User: The target is a gamma-glutamylcyclotransferase-like protein from Microplitis mediator.

Target sequence: MNTSILVVYYFAYGSNMLDCRFNINIPRAKVVGIGQLENYRLDFFGYGKSWNGSGATIVRARDSQVWGVIWKMPESKVADLDRQEGVHVDLYKAIEIKVTSFSGKVYYCRSYKAVVDPKPAVKLDQLPDNRLPSSLYMKVLIKGAQDHHLPQDYIKFMKTIRHNNITDVYPEGLEACGLTGH

Starting nanobody, numbered sequentially: QVKLEESGGGSVQTGGSLRLTCAASGRIDSDYVFGWFRQAPGKEREFVSGILWSSIDAGYADSVKGRFTISRDNAKNTVDLQMNSLKPEDTAIYYCAANKIVILGRRPEKWSYWGQGTQVTVSS

In silico complex, binder last:
């Protein structure tokens, strides 16, 4: 009788800010809006073959903020998202965080962070060689941020992040986003 | 700075509609949020709706969701609140407000700029 669908809020601060990429993986997801995560900073860690560089994470940091996109998605898709984030192989772990939307509404969101935080903390225009995202990865992040109208100062900050200048890897679905031909 | 002036208030019967306009002047950039608050007699000023200046993204208080629509016109520097299906409980002074997106919140003390208010009265 009751056909209600249980939903989860998901805070994306990385490549899943880009609609065309995220909706391929989770087609029923809908954008709620943009929001701010207080007392975390953006950072980069590890190496992923699909992006040929480091991936984004968030680290607890007093007086810092991370902006991102709040998605509303069916609870039934959480396992798929966890697998895509590599939870089963301890790449990222799921966390629950409090995100404040642009209009001041608070959302309790699932999100993902590196199991082991990158160290030491550095300015992102001074990332060491072993923590560099690829140029293509940063283009995806910046396009997602621009498409959703994240604050202009935050987008300017993202454009200063050091990267490894590699553009010749195309993770699944990126061609559909038009980043390589536009 | 930013100056705000509301218009469009008045009296209407239950079920009626009104459109409020907030004219903004001064320096406004893409990182502003504009909003409407209201204050009923004997009550505290409360958030009604907000809109990000750079996009069409809007937020609403639960009590008005589905009945009120906020919009903005960048060419005219205005923010409008279309109020449909009005109820006696919507009777209040309505205030336009603006804030830089640096500090987020729905509490009035989080908002930097305010208009003088316009009365909306909804009769039974």
């Amino acid at each position: 009788m009751n056909t209600s669908i249980l939903v989860v809020y998901y805070f994306a601060y990385g490549s899943n800010m880009l609609d065309c990429r995220f909706n391929i993986n989770i087609p029923r997801a809908k954008v709620v809006g943009i929001g701010q995560l207080e007392n975390y900073r953006l950072d980069f860690f590890g190496y992923g073959k699909s992006w040929n560089g480091s991936g984004a994470t968030i680290v607890r940091a007093r007086d810092s903020q991370v902006w991102g996109v709040i998605w509303k998605m069916p609870e039934s898709k959480v396992a798929d998202l966890d697998r895509q984030e590599g939870v089963h192989v301890d790449l990222y772990k799921a966390i629950e965080i409090k995100v404040t939307s642009f209009s001041g509404k608070v959302y309790y969101c699932r999100s993902y962070k590196a199991v082991v935080d990158p160290k030491p903390a550095v300015k992102l225009d001074q990332l060491p060689d072993n923590r560099l995202p690829s140029s293509l990865y940063m283009k995806v992040l910046i396009k997602g941020a621009q498409d959703h109208h994240l604050p202009q100062d935050y987008i300017k900050f993202m454009k200063t992040i050091r990267h490894n200048n590699i553009t010749d890897v195309y993770p699944e679905g990126l061609e559909a986003c038009g980043l390589t031909g536009h | 700075q930013v100056k705000l002036e509301e218009s469009g208030g008045g009296s209407v019967q239950t079920g009626g509609s009104l459109r409020l306009t907030c004219a903004a002047s001064g320096r406004i950039d893409s990182d502003y949020v504009f909003g409407w608050f209201r204050q009923a007699p004997g009550k505290e000023r409360e958030f009604v709706s907000g809109i990000l200046w750079s996009s069409i993204d809007a937020g609403y208080a639960d009590s008005v969701k589905g009945r009120f629509t906020i919009s903005r016109d960048n060419a005219k520097n205005t923010v409008d609140l279309q109020m449909n299906s009005l109820k006696p409980e919507d009777t209040a002074i309505y205030y336009c407000a603006a804030n830089k997106i640096v500090i987020l919140g729905r509490r009035p003390e989080k908002w930097s700029y305010w208009g003088q208010g316009t009365q909306v009265t909804v009769s039974s």

Advisor: All structures and effects here come from computation, not from experiment.

User: With I103L in CDR3, is binding to the target tightened or loosened?

Advisor: Loosened, the predictions suggest. The binder's Ile103 has no lasting contact with the target, and with leucine the nanobody cannot be placed reliably. The contacts don't explain why.

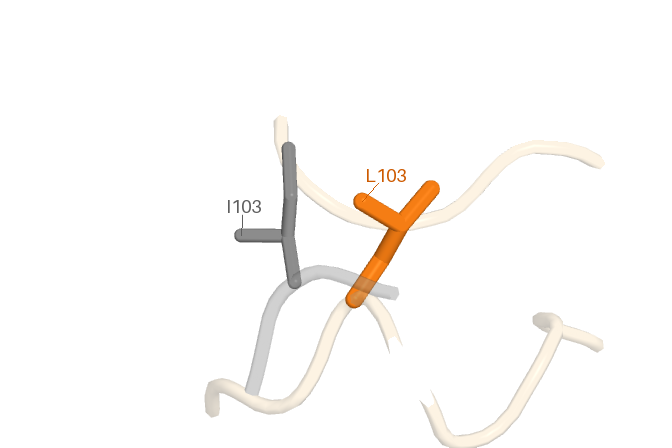
I103L, with no target residue close enough to draw; close-ups show old side chains in gray, new ones in orange and target residues in blue. Only one of the repeated predictions is pictured each time, with dashes for its possible hydrogen bonds; the discussion ignores those that don't recur across predictions.

User: What does V33T in CDR1 do to affinity?

Advisor: It reduces predicted affinity. The binder's Val33 only grazes the target's Phe102. Threonine is similar in shape but more polar, and here it leaves the binding position uncertain, so the starting design stays.

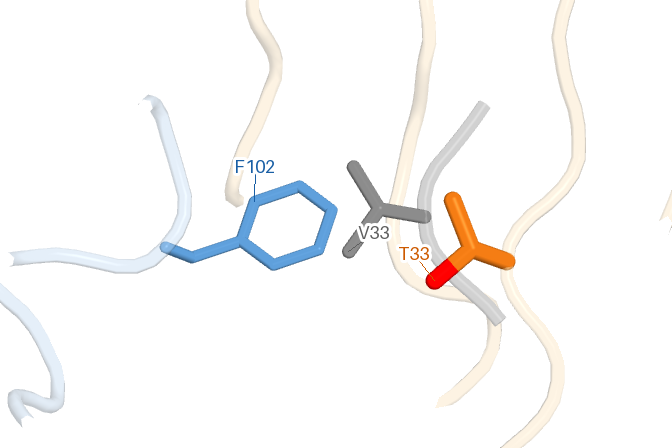
V33T beside the target's Phe102.

User: Is I101L with I103L an upgrade over the best design so far?

Advisor: Yes, it's a predicted upgrade, and both edits are kept. Ile101 in CDR3 rests against the target's Trp67 and Pro151, while leucine also reaches the target's Phe102, perhaps because it branches farther from the backbone. The binder's Leu103 makes no lasting contact. Since I103L alone fared worse, I101L seems important, though it is not tested by itself.

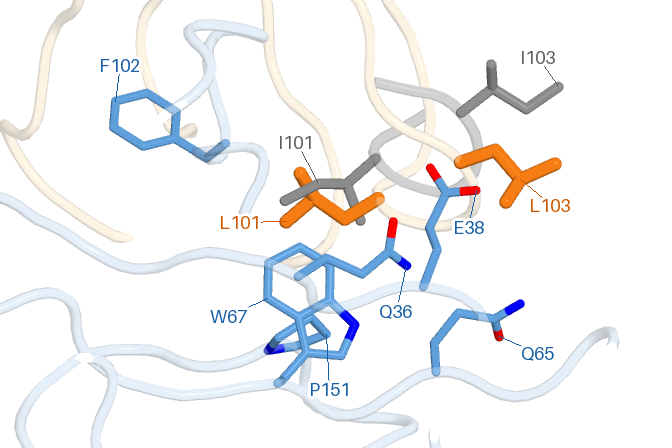
I101L and I103L with the target's Gln36, Glu38, Gln65, Trp67, Phe102 and Pro151.

User: Evaluate the effect of L103Y with R106S, both in CDR3.

Advisor: Predicted affinity decreases sharply, and no dependable complex emerges. The binder's Arg106 hydrogen-bonds to the target's Ser103 and lies along its Gly104 and Lys105. Serine is probably too short to do the same, but the bulky tyrosine could also be responsible. Neither edit is kept.

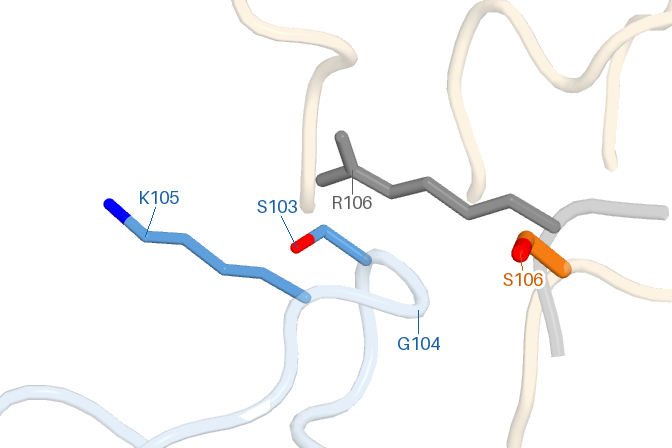
R106S near the target's Ser103, Gly104 and Lys105.

User: Summarise the binding consequence of L52G and A58P in CDR2, with V102P in CDR3.

Advisor: Enhanced binding is predicted, with the nanobody sitting differently, and all three carry forward. Gly52 gives up leucine's contact with the target's Ile34 and only brushes its Phe102. Pro58 grazes the target's Lys105, where alanine grazed Phe102. The binder's Pro102 trades valine's backbone hydrogen bond to the target's Gln36 for contact with Trp67.

Elsewhere, the binder's Ser30 and Trp53 meet the target's His149, and Ile56 meets its Val31, while Ser55 leaves His149 and Asp57 leaves Phe102. The binder's Asp31 also escapes the like charge of the target's Asp153. The gain may come from this overall repositioning, and no single edit can be credited.

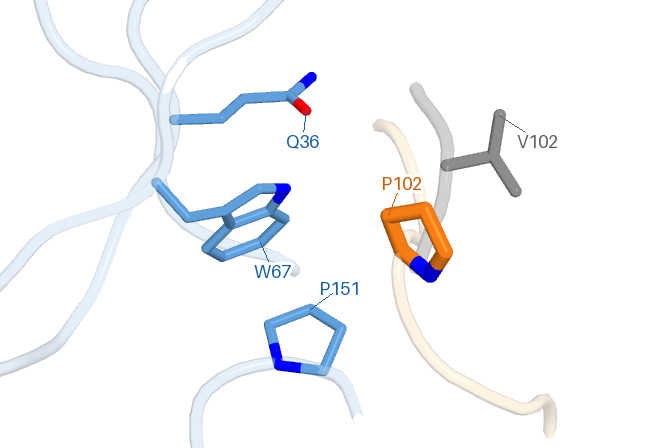
V102P with the target's Gln36, Trp67 and Pro151.

User: With S30Y, L101I and L104Y, is binding tightened or loosened?

Advisor: Much loosened, going by the modelling, which finds no convincing fit. Beforehand, the binder's Ser30 touches the target's His149, Leu101 its Pro151 and Leu104 its Gln36. The tyrosines may crowd these sites, but the reversal at binder position 101 could matter too. The set is dropped.

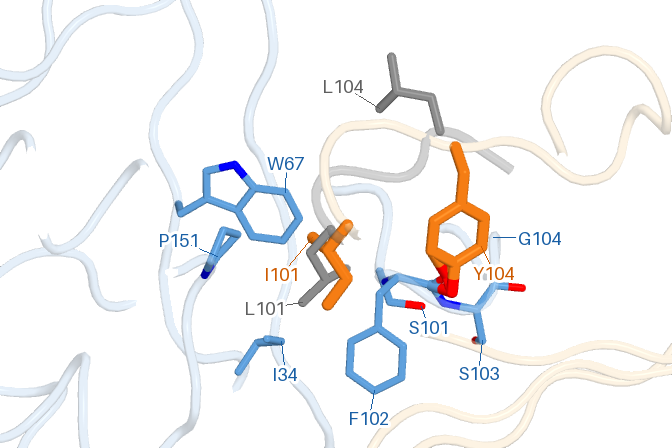
L104Y and L101I with the target's Ile34, Trp67, Pro151 and Ser101 through Gly104.

User: What does V33T do to affinity in the current design?

Advisor: It lowers the computed affinity, so valine stays. Either side chain lies against the target's Phe102, and the differences appear elsewhere. The binder's Asp57 gains hydrogen bonds to the target's Ser103 but loses a salt bridge with its Lys105, and the binder's Arg106 loses a bond to the Ser103 backbone. That trade may be unfavorable here.

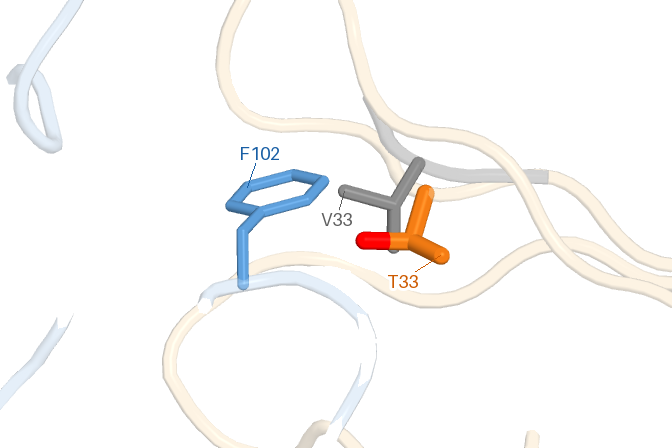
V33T next to the target's Phe102.

User: Is the combination of D31S, V33I and L103V an upgrade?

Advisor: No, it's predicted to be a sideways move, and it isn't adopted. In CDR1, Ser31 keeps aspartate's hydrogen bond to the target's Gln152 backbone and adds one to the Asp153 backbone, but no longer nestles against Pro151 and Gln152. Ile33 maintains contact with the target's Phe102, while Val103 loses leucine's faint touch there.

The binder's Ser30 gains bonds to the target's backbone at Leu150 and Gln152, and Ser54 reaches His149, but the binder's Pro102 leaves the target's Trp67. Gains and losses seem to cancel.

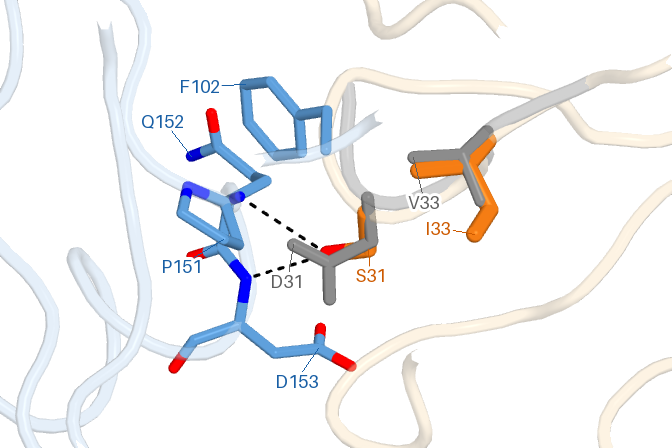
D31S and V33I with the target's Phe102, Pro151, Gln152 and Asp153, the old binder laid onto the new pose.

User: Evaluate the effect of D31Y, V33G and I56L on affinity.

Advisor: Expected affinity decreases steeply, with no trustworthy placement, so these are discarded. The edits disturb separate contacts: the binder's Asp31 with the target's Pro151 and Gln152, Val33 with its Phe102, and Ile56 with its strand from Val31 to Gly33. Added bulk, a missing side chain or altered branching could each be the cause.

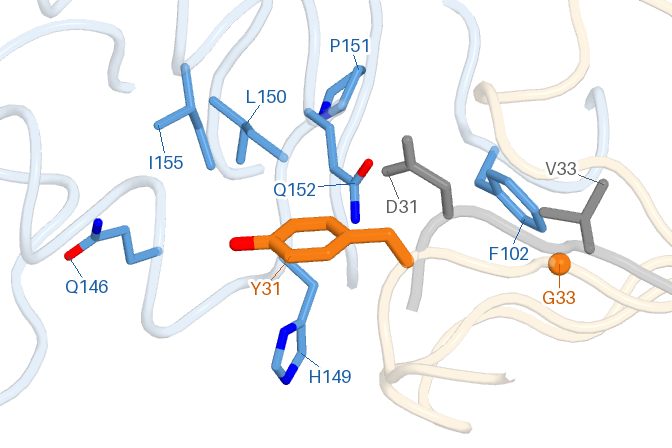
D31Y and V33G with the target's Phe102, Gln146, His149 through Gln152, and Ile155.

User: Summarise the binding consequence of I56F in CDR2.

Advisor: Greatly reduced binding is predicted, and the edit is dropped. The binder's Ile56 lies along the target's Val31, Val32 and Gly33, whereas phenylalanine yields no reliable arrangement. Both are hydrophobic, so shape probably matters: a large, rigid ring may not fit against this strand.

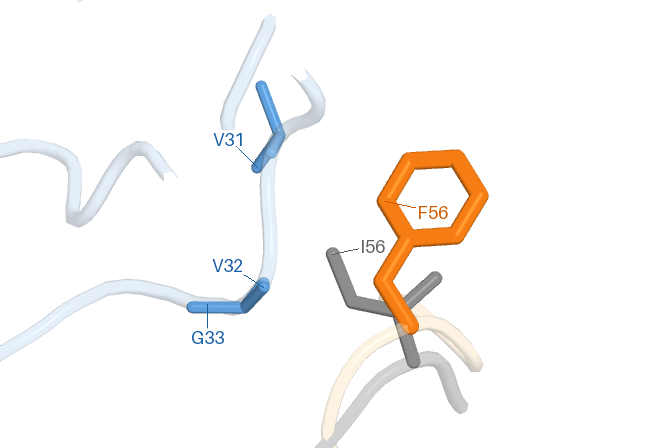
I56F beside the target's Val31, Val32 and Gly33.

User: With S30E in CDR1, is binding tightened or loosened?

Advisor: Loosened, by the look of the prediction. Glutamate hydrogen-bonds to the target's Gln152 but gives up serine's contact with His149, and the binder's Asp57 replaces Ile56 against the target's Val32. The new bond apparently doesn't repay those changes, so serine stays.

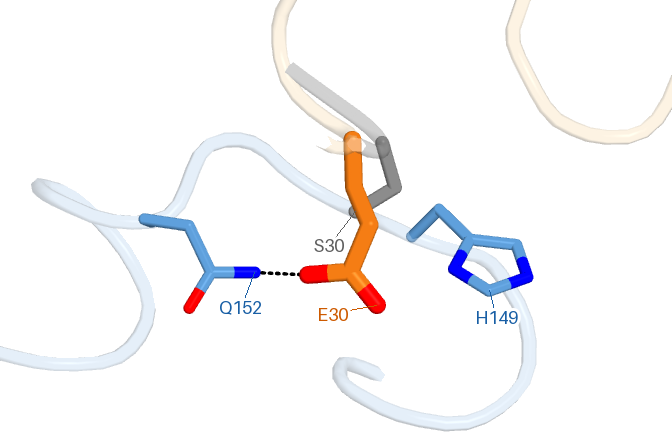
S30E with the target's His149 and Gln152.

User: What does G105S in CDR3 do to affinity?

Advisor: It raises predicted affinity, and this becomes the best design so far. The binder's Gly105 shares a backbone hydrogen bond with the target's Phe102, yet serine has no lasting target contact.

The benefit looks indirect, perhaps because serine restricts the loop's flexibility. The binder's Ser30 gains a hydrogen bond to the target's Gln152, and Asp57 exchanges its bond to the target's Tyr107 for bonds to the backbone of Phe102 and Ser103. The binder's Asp31 and Leu101 both lose contact with the target's Pro151.

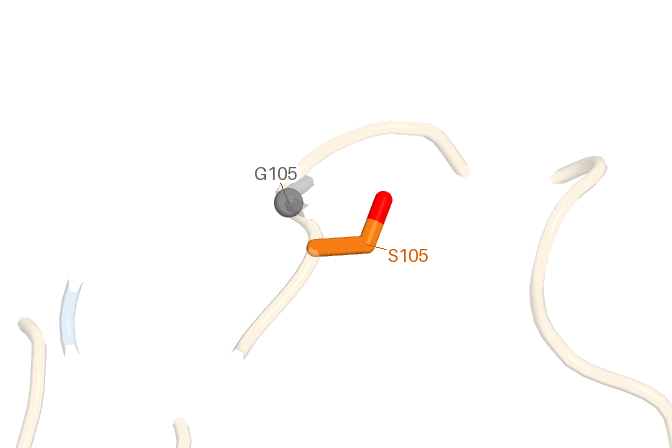
G105S, with the old binder laid onto the new pose and no target residue close enough to draw.

User: Is P108A in CDR3 an upgrade over the best design so far?

Advisor: No, the computed result is about level, and proline stays. Neither side chain engages the target steadily, which may be why the swap matters so little.

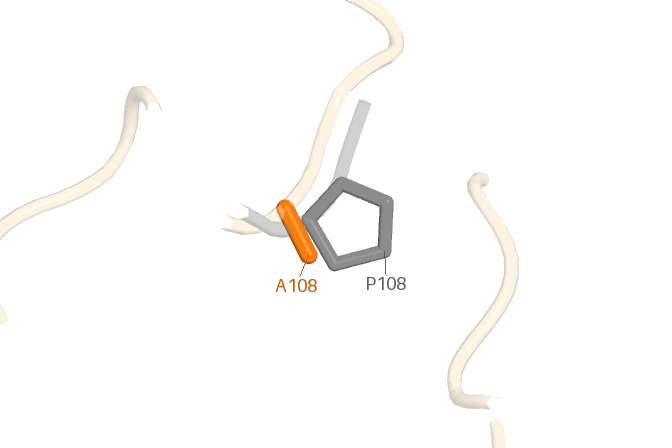
P108A, with no target residue near enough to draw.

User: Evaluate the effect of G59Y in CDR2.

Advisor: Modelled affinity decreases severely, so the edit is set aside. The binder's Gly59 just skims the target's Ser103, and with tyrosine no credible complex appears. There may be little room for a side chain, or the backbone may need glycine's freedom.

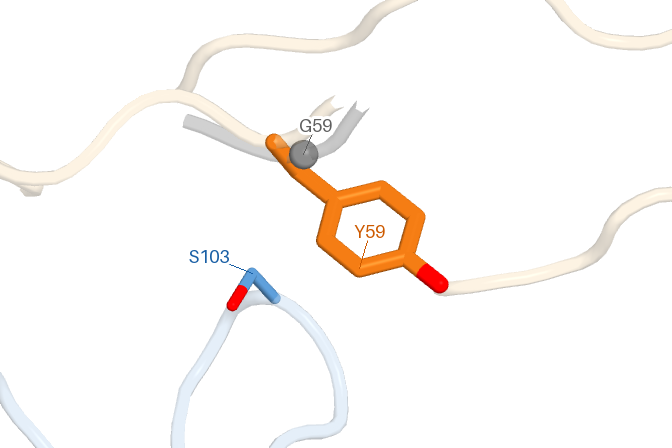
G59Y near the target's Ser103, with the variant laid onto the earlier design's pose.

User: Summarise the binding consequence of W53S, G59L and L104G.

Advisor: Strongly reduced binding is expected, with no settled position, and none is kept. The binder's Trp53 leans on the target's His149, while Leu104 covers its Phe102 and Ser103 and bonds backbone to backbone with Phe102. Shrinking both removes contact surface, and Gly59 again acquires a side chain. Their separate effects can't be untangled.

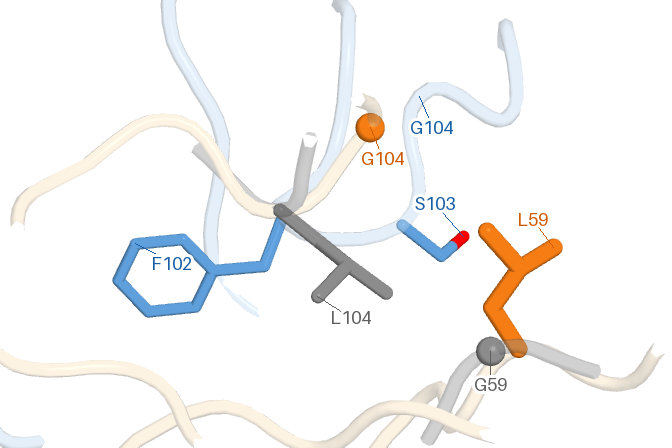
L104G and G59L with the target's Phe102, Ser103 and Gly104.

User: With V33I alone, is binding tightened or loosened?

Advisor: Seemingly neither, in the predictions, so valine remains. Isoleucine meets the target's Phe102 just as valine does. The binder's Pro102 gains contact with the target's Pro151, while Ser30 loses its hydrogen bond to Gln152, apparently an even exchange.

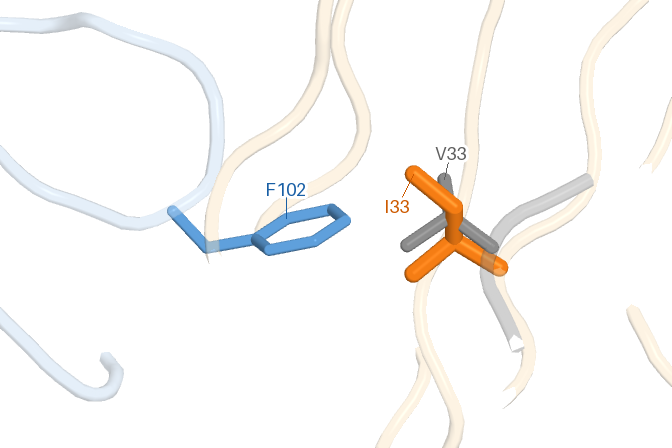
V33I beside the target's Phe102.

User: What does V33T do to affinity at this step?

Advisor: It raises the predicted affinity, and the edit is kept. Threonine rests against the target's Phe102, like valine, so the contacts don't explain the gain. The same edit fared worse just before G105S was added, suggesting that its value depends on the rest of the binder.

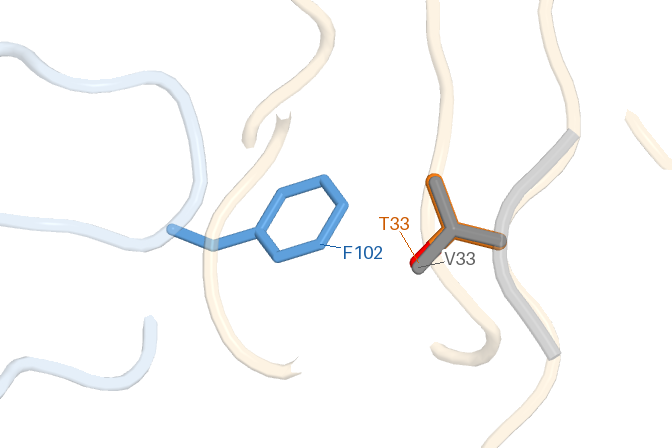
V33T with the target's Phe102.

User: Which design is best overall?

Advisor: This last one, carrying V33T, L52G, A58P, I101L, V102P, I103L and G105S. It is predicted to bind far better than the start, with a confidently modelled interface.

Final sequence: QVKLEESGGGSVQTGGSLRLTCAASGRIDSDYTFGWFRQAPGKEREFVSGIGWSSIDPGYADSVKGRFTISRDNAKNTVDLQMNSLKPEDTAIYYCAANKLPLLSRRPEKWSYWGQGTQVTVSS

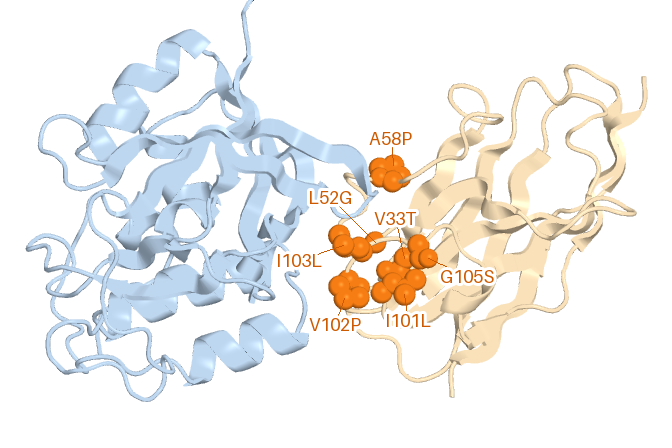
The whole final complex, with the target pale blue, the binder pale orange and side chains that differ from the start as orange spheres.

User: What does this target want from a binder?

Advisor: The predictions favor covering the target's Trp67 and Phe102 with modest, mostly nonpolar side chains. The binder's Pro102 and Leu103 meet Trp67, while Thr33, Leu103 and Leu104 surround Phe102, with Leu104 also pairing through its backbone. Position 33 suits a small branched residue, with threonine preferred only once Ser105 is present. The binder's Ile56 supplies a compact hydrophobic fit against the target's Val31 to Gly33.

Around these contacts, the predictions favor hydrogen bonding: the binder's Asp57 to the target's loop from Ser101 to Ser103, Ser30 and Asp31 to its Gln152, and Trp53 to its His149, which that aromatic ring also rests against.

They disfavor aromatic bulk at binder positions 56 and 59, and glutamate at 30. Tyrosine at 30, 31, 103 or 104, and shrinking Val33, Trp53, Leu104 or Arg106, are suspect too, though tested only alongside other edits.